Scientist: The target is the DUF4288 domain-containing protein from Stenotrophomonas.
Target sequence: MWYCAHAIFHYRYEGQTSITVHENVYLIEAASPDDALLEAKRLASEYEQVGEDSCLEIGGVKAEYRFSGIRKLIAVQPDGDSATGKVCSGSEVTYSVFEVDSLQDVESLASGDSTAVVYRE
Starting minibinder sequence: SKERVVKAAINIVKHEGRFRLTLFVDGIEIRITVTRIGRNRFLAIIEYIRGGEVETEKVYLNSYEELISFLREMMSLAPSKNIRLSLLQ

Backbone model:
């Protein structure tokens, strides 16, 4: 069974005035949702830059890129009830749900412009 | 490890659009500033700094695969302890 895991990461460094957050999506093959979650956390740890081993600097100071958790785990349904289980062109692999206040915000979001949203899921 | 640095750099350029990799090799500072200039296109500006003198190169990279190969090649010049990855503000 394939799953999409939405891993949340954030930057931490002294003097920051806001926190940049990344939502990184991983495709994981596993036998169960519990196994997929475990593999997602293991994989996310490989992307961290934390502790003494961090080589990351932001604004001239040492920084960390911390794994914050798995926001959601979605079972992939590539061909609906297809017995193949293969991901094909047109397969939906993941989704996000947002709320905005206006149709102008919808247009801004759809065009790829910076848009304030409420991230529901 | 150097592969963790490559992964971090790719995540940074994907989400932030730019990063700097700094290598220290035998009295030479090598600063590599990578900027995403298109959907799958990157400009790497390489500065070789020795004793206050600077030599500069430009390299265009036309895929994430090319960027990864480029980073691995550059990072092979220095041990991991001499590599710094910067998020430019």
């Amino acid at each position: 069974m394939w799953y999409c895991a939405h891993a949340i990461f954030h930057y931490r460094y002294e003097g920051q005035t806001s926190i940049t957050v990344h939502e990184n999506v991983y495709l994981i093959e596993a036998a169960s949702p519990d196994d997929a979650l475990l593999e997602a956390k293991r994989l996310a740890s490989e992307y961290e830059q934390v502790g003494e081993d961090s080589c990351l600097e932001i604004g001239g100071v040492k920084a960390e890129y911390r794994f914050s958790g798995i926001r959601k785990l979605i079972a992939v349904q590539p061909d609906g009830d297809s017995a193949t289980g293969k991901v094909c062109s047109g397969s939906e692999v993941t989704y996000s749900v947002f709320e905005v206040d206006s149709l102008q915000d919808v247009e801004s979001l759809a065009s790829g412009d910076s848009t304030a949203v409420v991230y529901r899921e | 490890s150097k592969e963790r640095v490559v992964k971090a750099a790719i995540n940074i350029v994907k989400h932030e659009g730019r990063f700097r990799l700094t290598l220290f090799v035998d009295g030479i500072e090598i600063r590599i500033t990578v900027t995403r200039i298109g959907r799958n296109r990157f400009l790497a500006i390489i500065e070789y700094i020795r004793g206050g003198e600077v030599e500069t190169e430009k390299v265009y990279l036309n895929s994430y695969e090319e960027l990864i190969s480029f980073l691995r090649e550059m990072m092979s010049l220095a041990p991991s302890k001499n590599i710094r990855l910067s998020l430019l503000q």
Every structure here, and every effect on binding, is an estimate from computed models, and none of it has been tested by experiment. Step one swaps two binder residues, Glu16Asn in helix 1 and Ser86Thr in strand 5. Does the pair weaken or strengthen binding to the target?

Colleague: Neither; predicted binding holds steady, and the starting design remains the current lead. Glu16Asn removes a negative charge but keeps a polar side chain, while Ser86Thr adds one methyl group. The model doesn't place either version reliably against the target, so there are no contacts to explain the result.

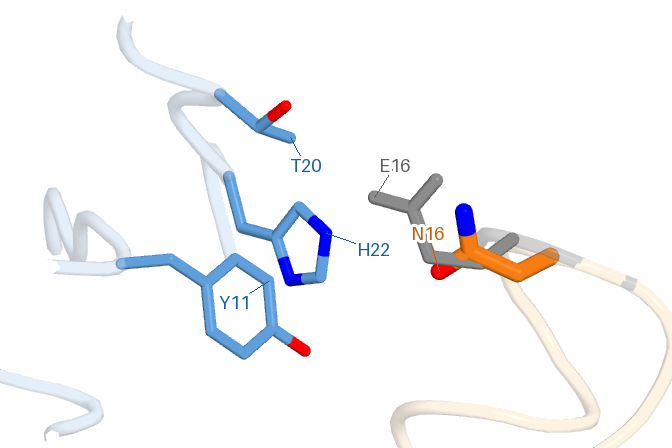
Close-up of Glu16Asn, with the old side chain in gray, the new one in orange, and target residues Tyr11, Thr20 and His22 in blue. The close-ups each come from a single predicted structure, whose polar contacts are dashed; a bond that most other predictions lack is treated as absent in the text.

Scientist: Step two is a single swap in helix 1, Lys7Arg. What does it do to complex formation with the target?

Colleague: It is predicted to leave complex formation unaffected, so the lead doesn't change. Lysine and arginine are both long and positively charged, which probably makes this a mild exchange. Again, neither version has a dependable pose to check that against.

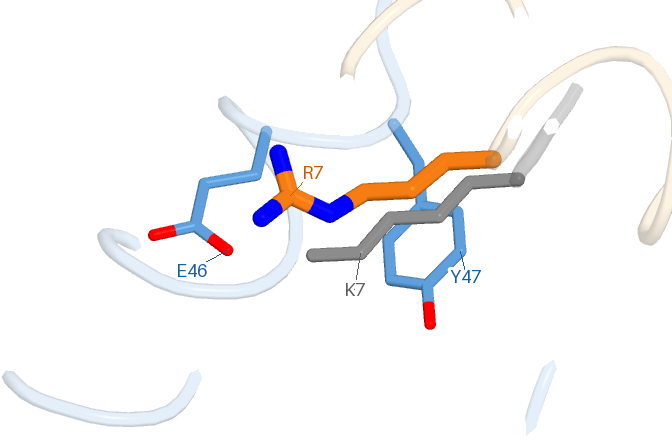
Close-up of Lys7Arg, with target residues Glu46 and Tyr47.

Scientist: Step three repeats Lys7Arg and adds Glu16Arg, one helix carrying both. Does the combination improve binding?

Colleague: No, it's predicted to make binding worse, and the current lead stays. Lys7Arg alone was neutral, so suspicion falls on Glu16Arg, which turns a negative charge into a positive one. That is an inference, because the pose is still too uncertain to show contacts.

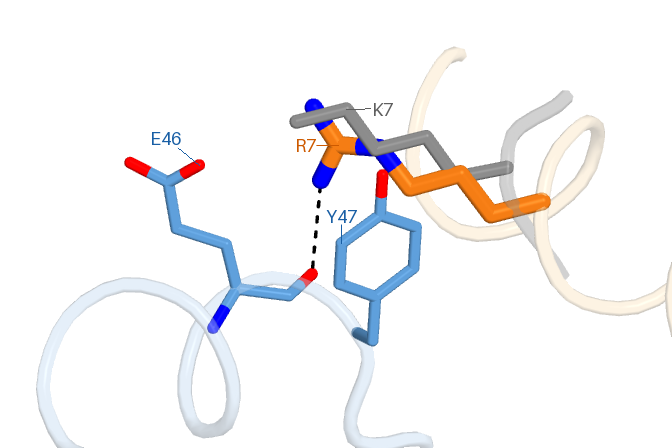
Close-up of Lys7Arg, with target residues Glu46 and Tyr47.

Scientist: Step four pairs Asn11Phe in helix 1 with Gln89Leu at the binder's C-terminal end. What's the binding verdict?

Colleague: Unfavorable: weaker binding is predicted, and neither swap is kept. Both replace a polar side chain with a greasy one. The two come together and no contacts are resolved, so the loss can't be assigned to either.

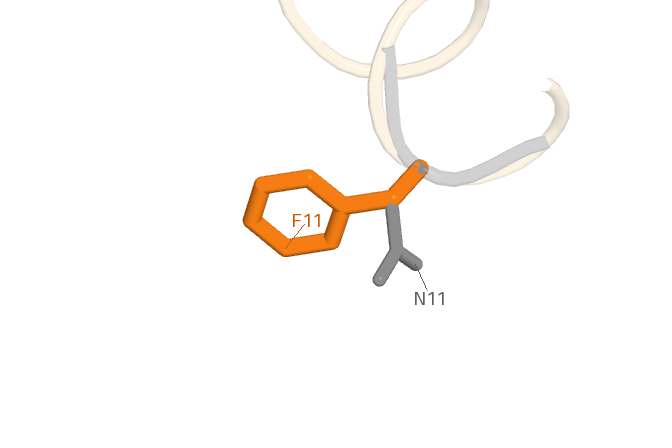
Close-up of Asn11Phe, with the old binder laid onto the new pose and no target residue close enough to be drawn.

Scientist: Step five is Ser86Val, alone, in strand 5. Does this variant gain or lose affinity for the target?

Colleague: It gains affinity, by prediction, and becomes the current lead. Serine 86 had no reliable contact; Val86 rests against the target's Glu57, in a strand. Valine offers more nonpolar surface than serine, which may help it pack against the carbon part of that glutamate. The swap is made alone, so the gain belongs to it.

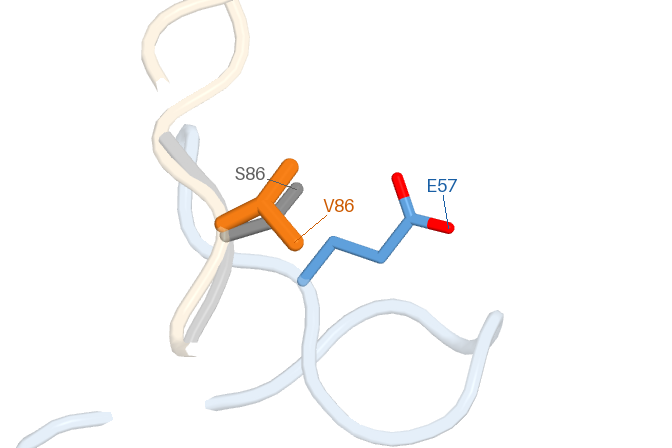
Close-up of Ser86Val, with target residue Glu57.

Scientist: Step six goes back to helix 1 with Glu16Leu, on top of Val86. Does it weaken or strengthen binding?

Colleague: It weakens it, and the predicted drop is large. The lead is unchanged. In that lead, Glu16 hydrogen-bonds to the target's His22, in a strand. Leucine's side chain can't form such a bond, which probably accounts for at least part of the loss. The new model has no trustworthy pose at all.

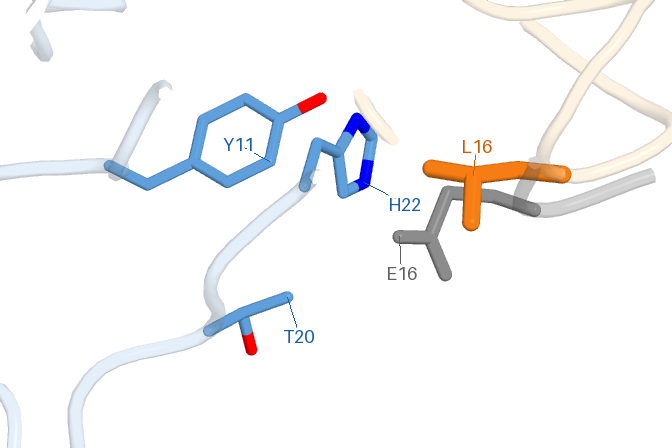
Close-up of Glu16Leu, with target residues Tyr11, Thr20 and His22.

Scientist: Step seven combines His15Asn in helix 1 with Ile83Val in strand 5. What is the expected effect on complex formation?

Colleague: Complex formation is predicted to be disfavoured, so both swaps are dropped. In the lead, His15 lies against His22 and hydrogen-bonds to Asn24, another strand residue of the target. Ile83 makes only slight contact with Cys55, in a target loop. Asparagine is polar but smaller than histidine and not aromatic, so it may reach and cover less. With two swaps at once, the blame stays shared.

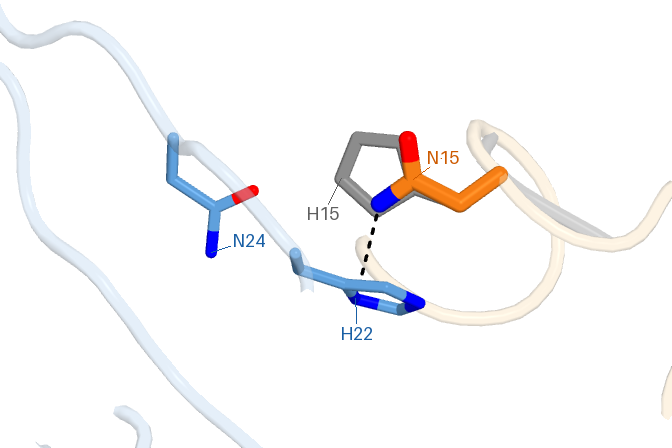
Close-up of His15Asn, with target residues His22 and Asn24.

Scientist: Step eight makes three swaps: Asn11Phe and His15Leu in helix 1, and Leu85Glu in strand 5. Do they improve binding?

Colleague: No, they're predicted to make it much worse, and the lead stands. Before the change, Asn11 packs against Tyr47 in a target helix, and His15 holds His22 and Asn24. Leu85 pairs backbone to backbone with Cys55 and Glu57, while its side chain covers Cys55 and Leu56. None of this survives in a reliable pose. Putting a negative charge where leucine met a mostly nonpolar patch is a likely contributor, but the trio can't be separated.

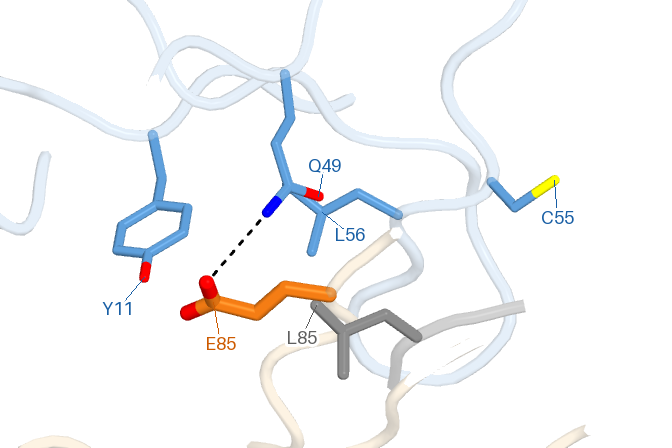
Close-up of Leu85Glu, with target residues Tyr11, Gln49, Cys55 and Leu56.

Scientist: Step nine works near the start of helix 1, with Arg4Lys and Val5Asn. What's the verdict on those two?

Colleague: Favorable: stronger binding is predicted, and both swaps join Val86 in the new lead. Lys4 keeps the hydrogen bond to the backbone of Ser45 and the packing on Glu46, though it gives up Arg4's bond to the backbone of Glu48. Asn5 still packs on Cys55, as Val5 did, and adds a hydrogen bond to Gln49. That extra polar contact may be what helps, but the swaps arrive together. Elsewhere, the binder's Arg84 loses its packing on Glu57.

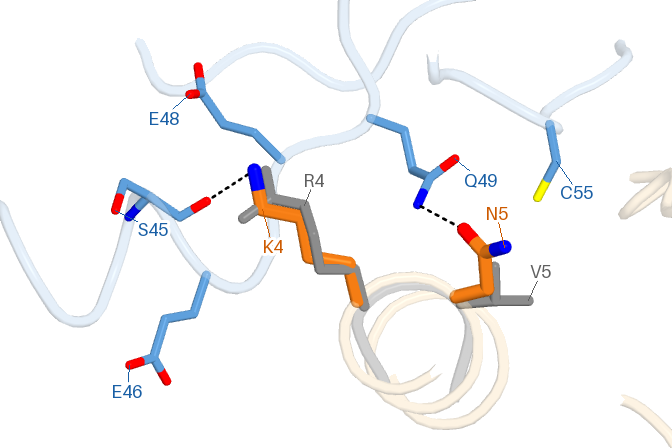
Close-up of Arg4Lys and Val5Asn, with target residues Ser45, Glu46, Glu48, Gln49 and Cys55.

Scientist: Step ten brings back His15Asn, now with Leu85Lys in strand 5. Does this variant gain or lose affinity?

Colleague: It loses affinity, and heavily, according to the prediction. The current lead is kept. His15's contacts with His22 and Asn24 go, and so do Leu85's strand pairing with Cys55 and Glu57 and its packing on Cys55. A charged lysine probably suits leucine's nonpolar setting poorly, though His15Asn may share the damage.

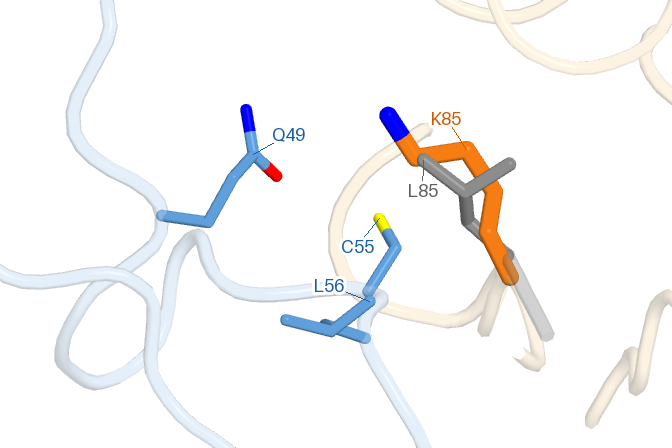
Close-up of Leu85Lys, with target residues Gln49, Cys55 and Leu56.

Scientist: Step eleven is Lys4Ile by itself. Does it weaken or strengthen binding?

Colleague: It weakens it, by prediction, so Lys4 stays. Lysine 4 hydrogen-bonds to the backbone of Ser45 and lies against the acidic Glu46. Isoleucine only grazes Glu46, Glu48 and Gln49, and Asn5 next door loses its packing on Cys55. The likely reason is plain: isoleucine has neither the charge nor the hydrogen-bonding group that lysine uses here.

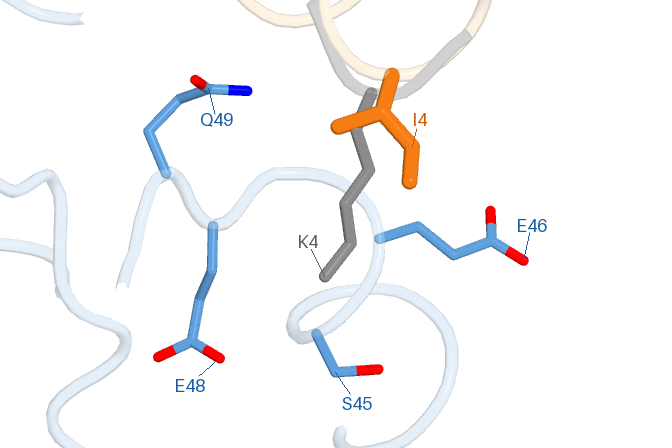
Close-up of Lys4Ile, with target residues Ser45, Glu46, Glu48 and Gln49.

Scientist: Step twelve pairs Asn5Leu in helix 1 with Arg84Tyr in strand 5. How should complex formation respond?

Colleague: Complex formation is predicted to be strongly disfavoured, and the lead holds. Asn5 gives up its hydrogen bond to Gln49 and its packing on Cys55. Arg84 had only faint contact with Cys55 and Glu57, so it had less to lose. Leucine can't replace asparagine's polar contact, but the pair isn't separated and the new pose is unreliable.

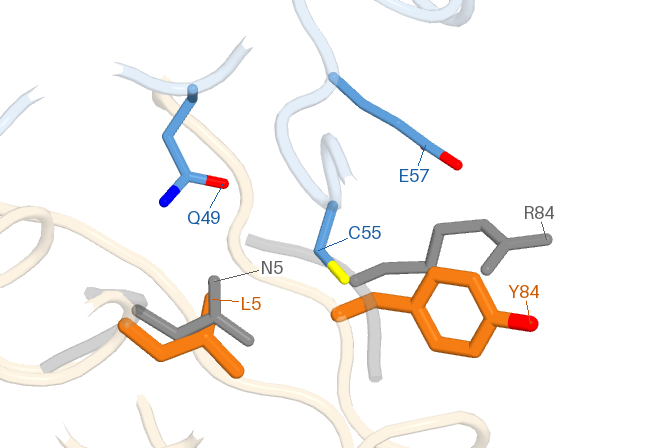
Close-up of Asn5Leu and Arg84Tyr, with target residues Gln49, Cys55 and Glu57.

Scientist: Step thirteen makes two swaps in helix 1, Ala8Met and His15Lys. Do they improve binding to the target?

Colleague: Yes, predicted binding improves, and both swaps enter the current lead. Ala8 touched only Gln49; Met8 covers Gln49 and Tyr65, a strand residue. Lys15 keeps histidine's packing on His22 and its bond to Asn24, losing only the bond to His22. Lys4 also regains a hydrogen bond to the backbone of Glu48. Methionine's larger nonpolar side chain is a plausible source of the gain, though not a proven one.

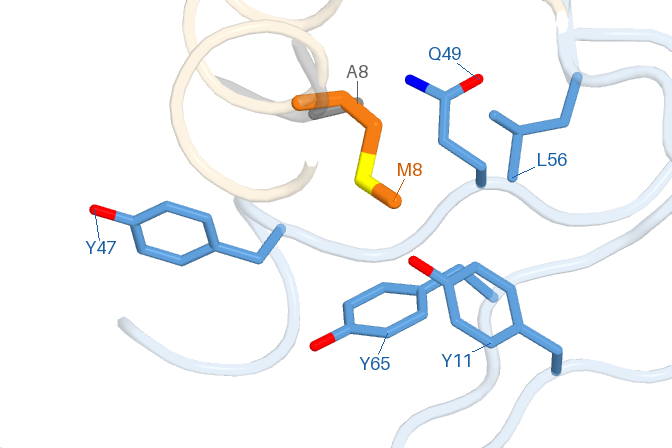
Close-up of Ala8Met, with target residues Tyr11, Tyr47, Gln49, Leu56 and Tyr65.

Scientist: Step fourteen has three swaps: Glu16Tyr in helix 1, Ser80Tyr in a loop, and Leu87Gln in the loop near the C-terminus. What's the verdict?

Colleague: Favorable: stronger binding is predicted, and all three are carried forward. Tyr16 keeps the hydrogen bond to His22 and now packs on it too. Tyr80 covers Glu52 and Asp53, where Ser80 had no steady contact. Gln87 keeps leucine's packing on Tyr11 and Ile58 and its backbone pairing with Glu57, then adds a hydrogen bond to Tyr11. Asn5 also gains bonds to the backbone of Asp53 and Cys55, and Ser1's backbone bonds to Asp53, while Lys4 loses its contacts with Glu48. Side chains that both pack and hydrogen-bond probably help, but no single swap can claim the gain.

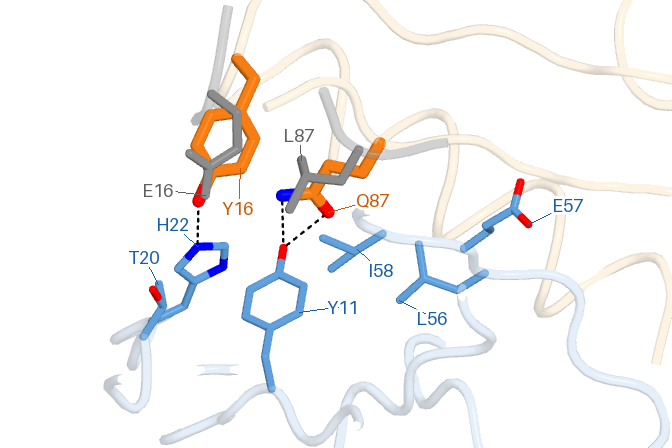
Close-up of Leu87Gln and Glu16Tyr, with target residues Tyr11, Thr20, His22, Leu56, Glu57 and Ile58.

Scientist: Step fifteen tries Val6Ala and Lys7Asn, neighbours in helix 1. Does affinity go up or down?

Colleague: The variant is predicted to lose affinity, so the lead keeps Val6 and Lys7. Position 6 has no steady target contact either way. Lys7 forms a salt bridge with Glu46 and packs on Glu46 and Tyr47; Asn7 keeps the Tyr47 packing and bonds to Glu46's backbone instead. Losing the positive charge beside an acidic residue is the likelier cause, though Val6Ala isn't ruled out.

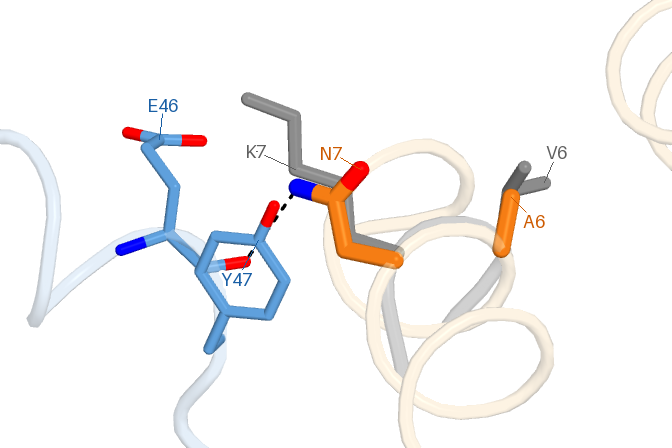
Close-up of Lys7Asn and Val6Ala, with target residues Glu46 and Tyr47.

Scientist: Step sixteen combines Asn5Val in helix 1 with Arg31Glu in strand 2. Is binding weakened or strengthened?

Colleague: Neither; it's predicted to stay about level, and the lead doesn't move. Val5 keeps the packing on Cys55 but drops Asn5's hydrogen bonds to Gln49 and to the backbone of Asp53 and Cys55. Position 31 has no steady target contact before or after. The contacts don't explain why losing those bonds costs so little.

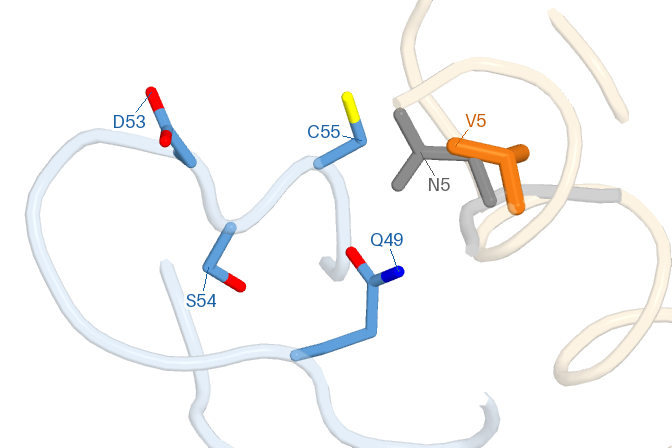
Close-up of Asn5Val, with target residues Gln49, Asp53, Ser54 and Cys55.

Scientist: Step seventeen is Met8Leu in helix 1 with Gln87Leu in the C-terminal loop. What happens to complex formation?

Colleague: Complex formation is predicted to be strongly disfavoured, so neither swap is adopted. Leu8 still packs on Gln49, Leu56 and Tyr65 but loses Tyr11. Leu87 keeps its packing and backbone pairing but can't make glutamine's side-chain bond to Tyr11. Asn5's bonds to the backbone of Asp53 and Cys55 go as well. Weaker hold on Tyr11 may matter, yet these modest changes don't fully explain so large a drop.

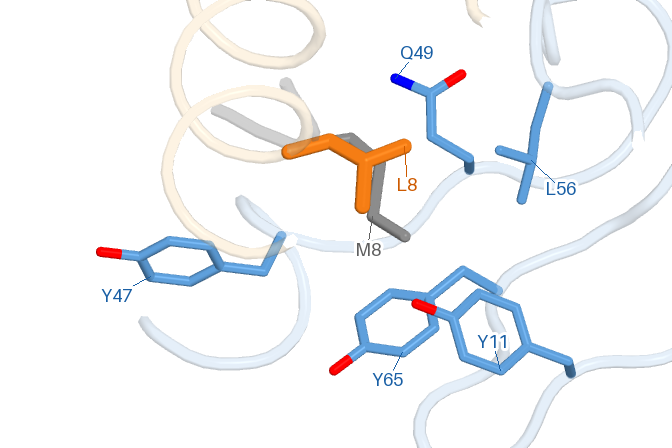
Close-up of Met8Leu, with target residues Tyr11, Tyr47, Gln49, Leu56 and Tyr65.

Scientist: Which design is the overall best, then?

Colleague: The lead from step fourteen. It carries Arg4Lys, Val5Asn, Ala8Met, His15Lys, Glu16Tyr, Ser80Tyr, Ser86Val and Leu87Gln, is predicted to bind far better than the start, and has a confident modelled interface.
Final binder sequence: SKEKNVKMAINIVKKYGRFRLTLFVDGIEIRITVTRIGRNRFLAIIEYIRGGEVETEKVYLNSYEELISFLREMMSLAPYKNIRLVQLQ

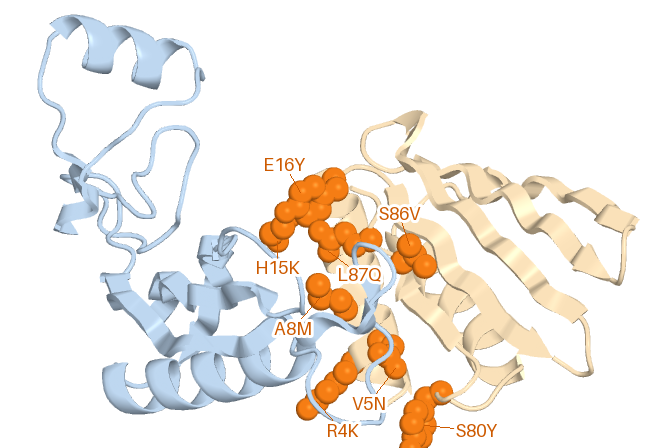
The whole final complex, with the target in pale blue, the binder in pale orange, and side chains that differ from the start as orange spheres.

Scientist: What does this target want from a binder?

Colleague: The predictions favor one face of helix 1 working together with strand 5 and the loop after it. Near the helix's start, positions 4 and 7 want long, positive side chains beside the target's Glu46. Isoleucine at 4 is worse on its own, and asparagine at 7 is worse alongside Val6Ala.

Scientist: And further along the helix?

Colleague: Position 8 seems to suit methionine, which reaches Tyr11, Leu56 and Tyr65. Position 15 favors histidine or lysine, facing His22 and Asn24; asparagine and leucine appear only in losing combinations. Position 16 wants a side chain that can hydrogen-bond to His22, and tyrosine also packs there. Avoid leucine, which fails badly alone, and probably arginine. Keep asparagine at 11, since phenylalanine loses in both combinations that include it.

Scientist: What about the strand and loops?

Colleague: Keep leucine at 85, against Cys55; both combinations that put a charge there fall far. Valine at 86 is the clearest single gain. Glutamine at 87 and tyrosine at 80 look useful, but they arrive together with Tyr16. Position 5 is less settled: asparagine makes more bonds, valine does about as well beside Arg31Glu, and leucine appears only in a heavy loss shared with Arg84Tyr.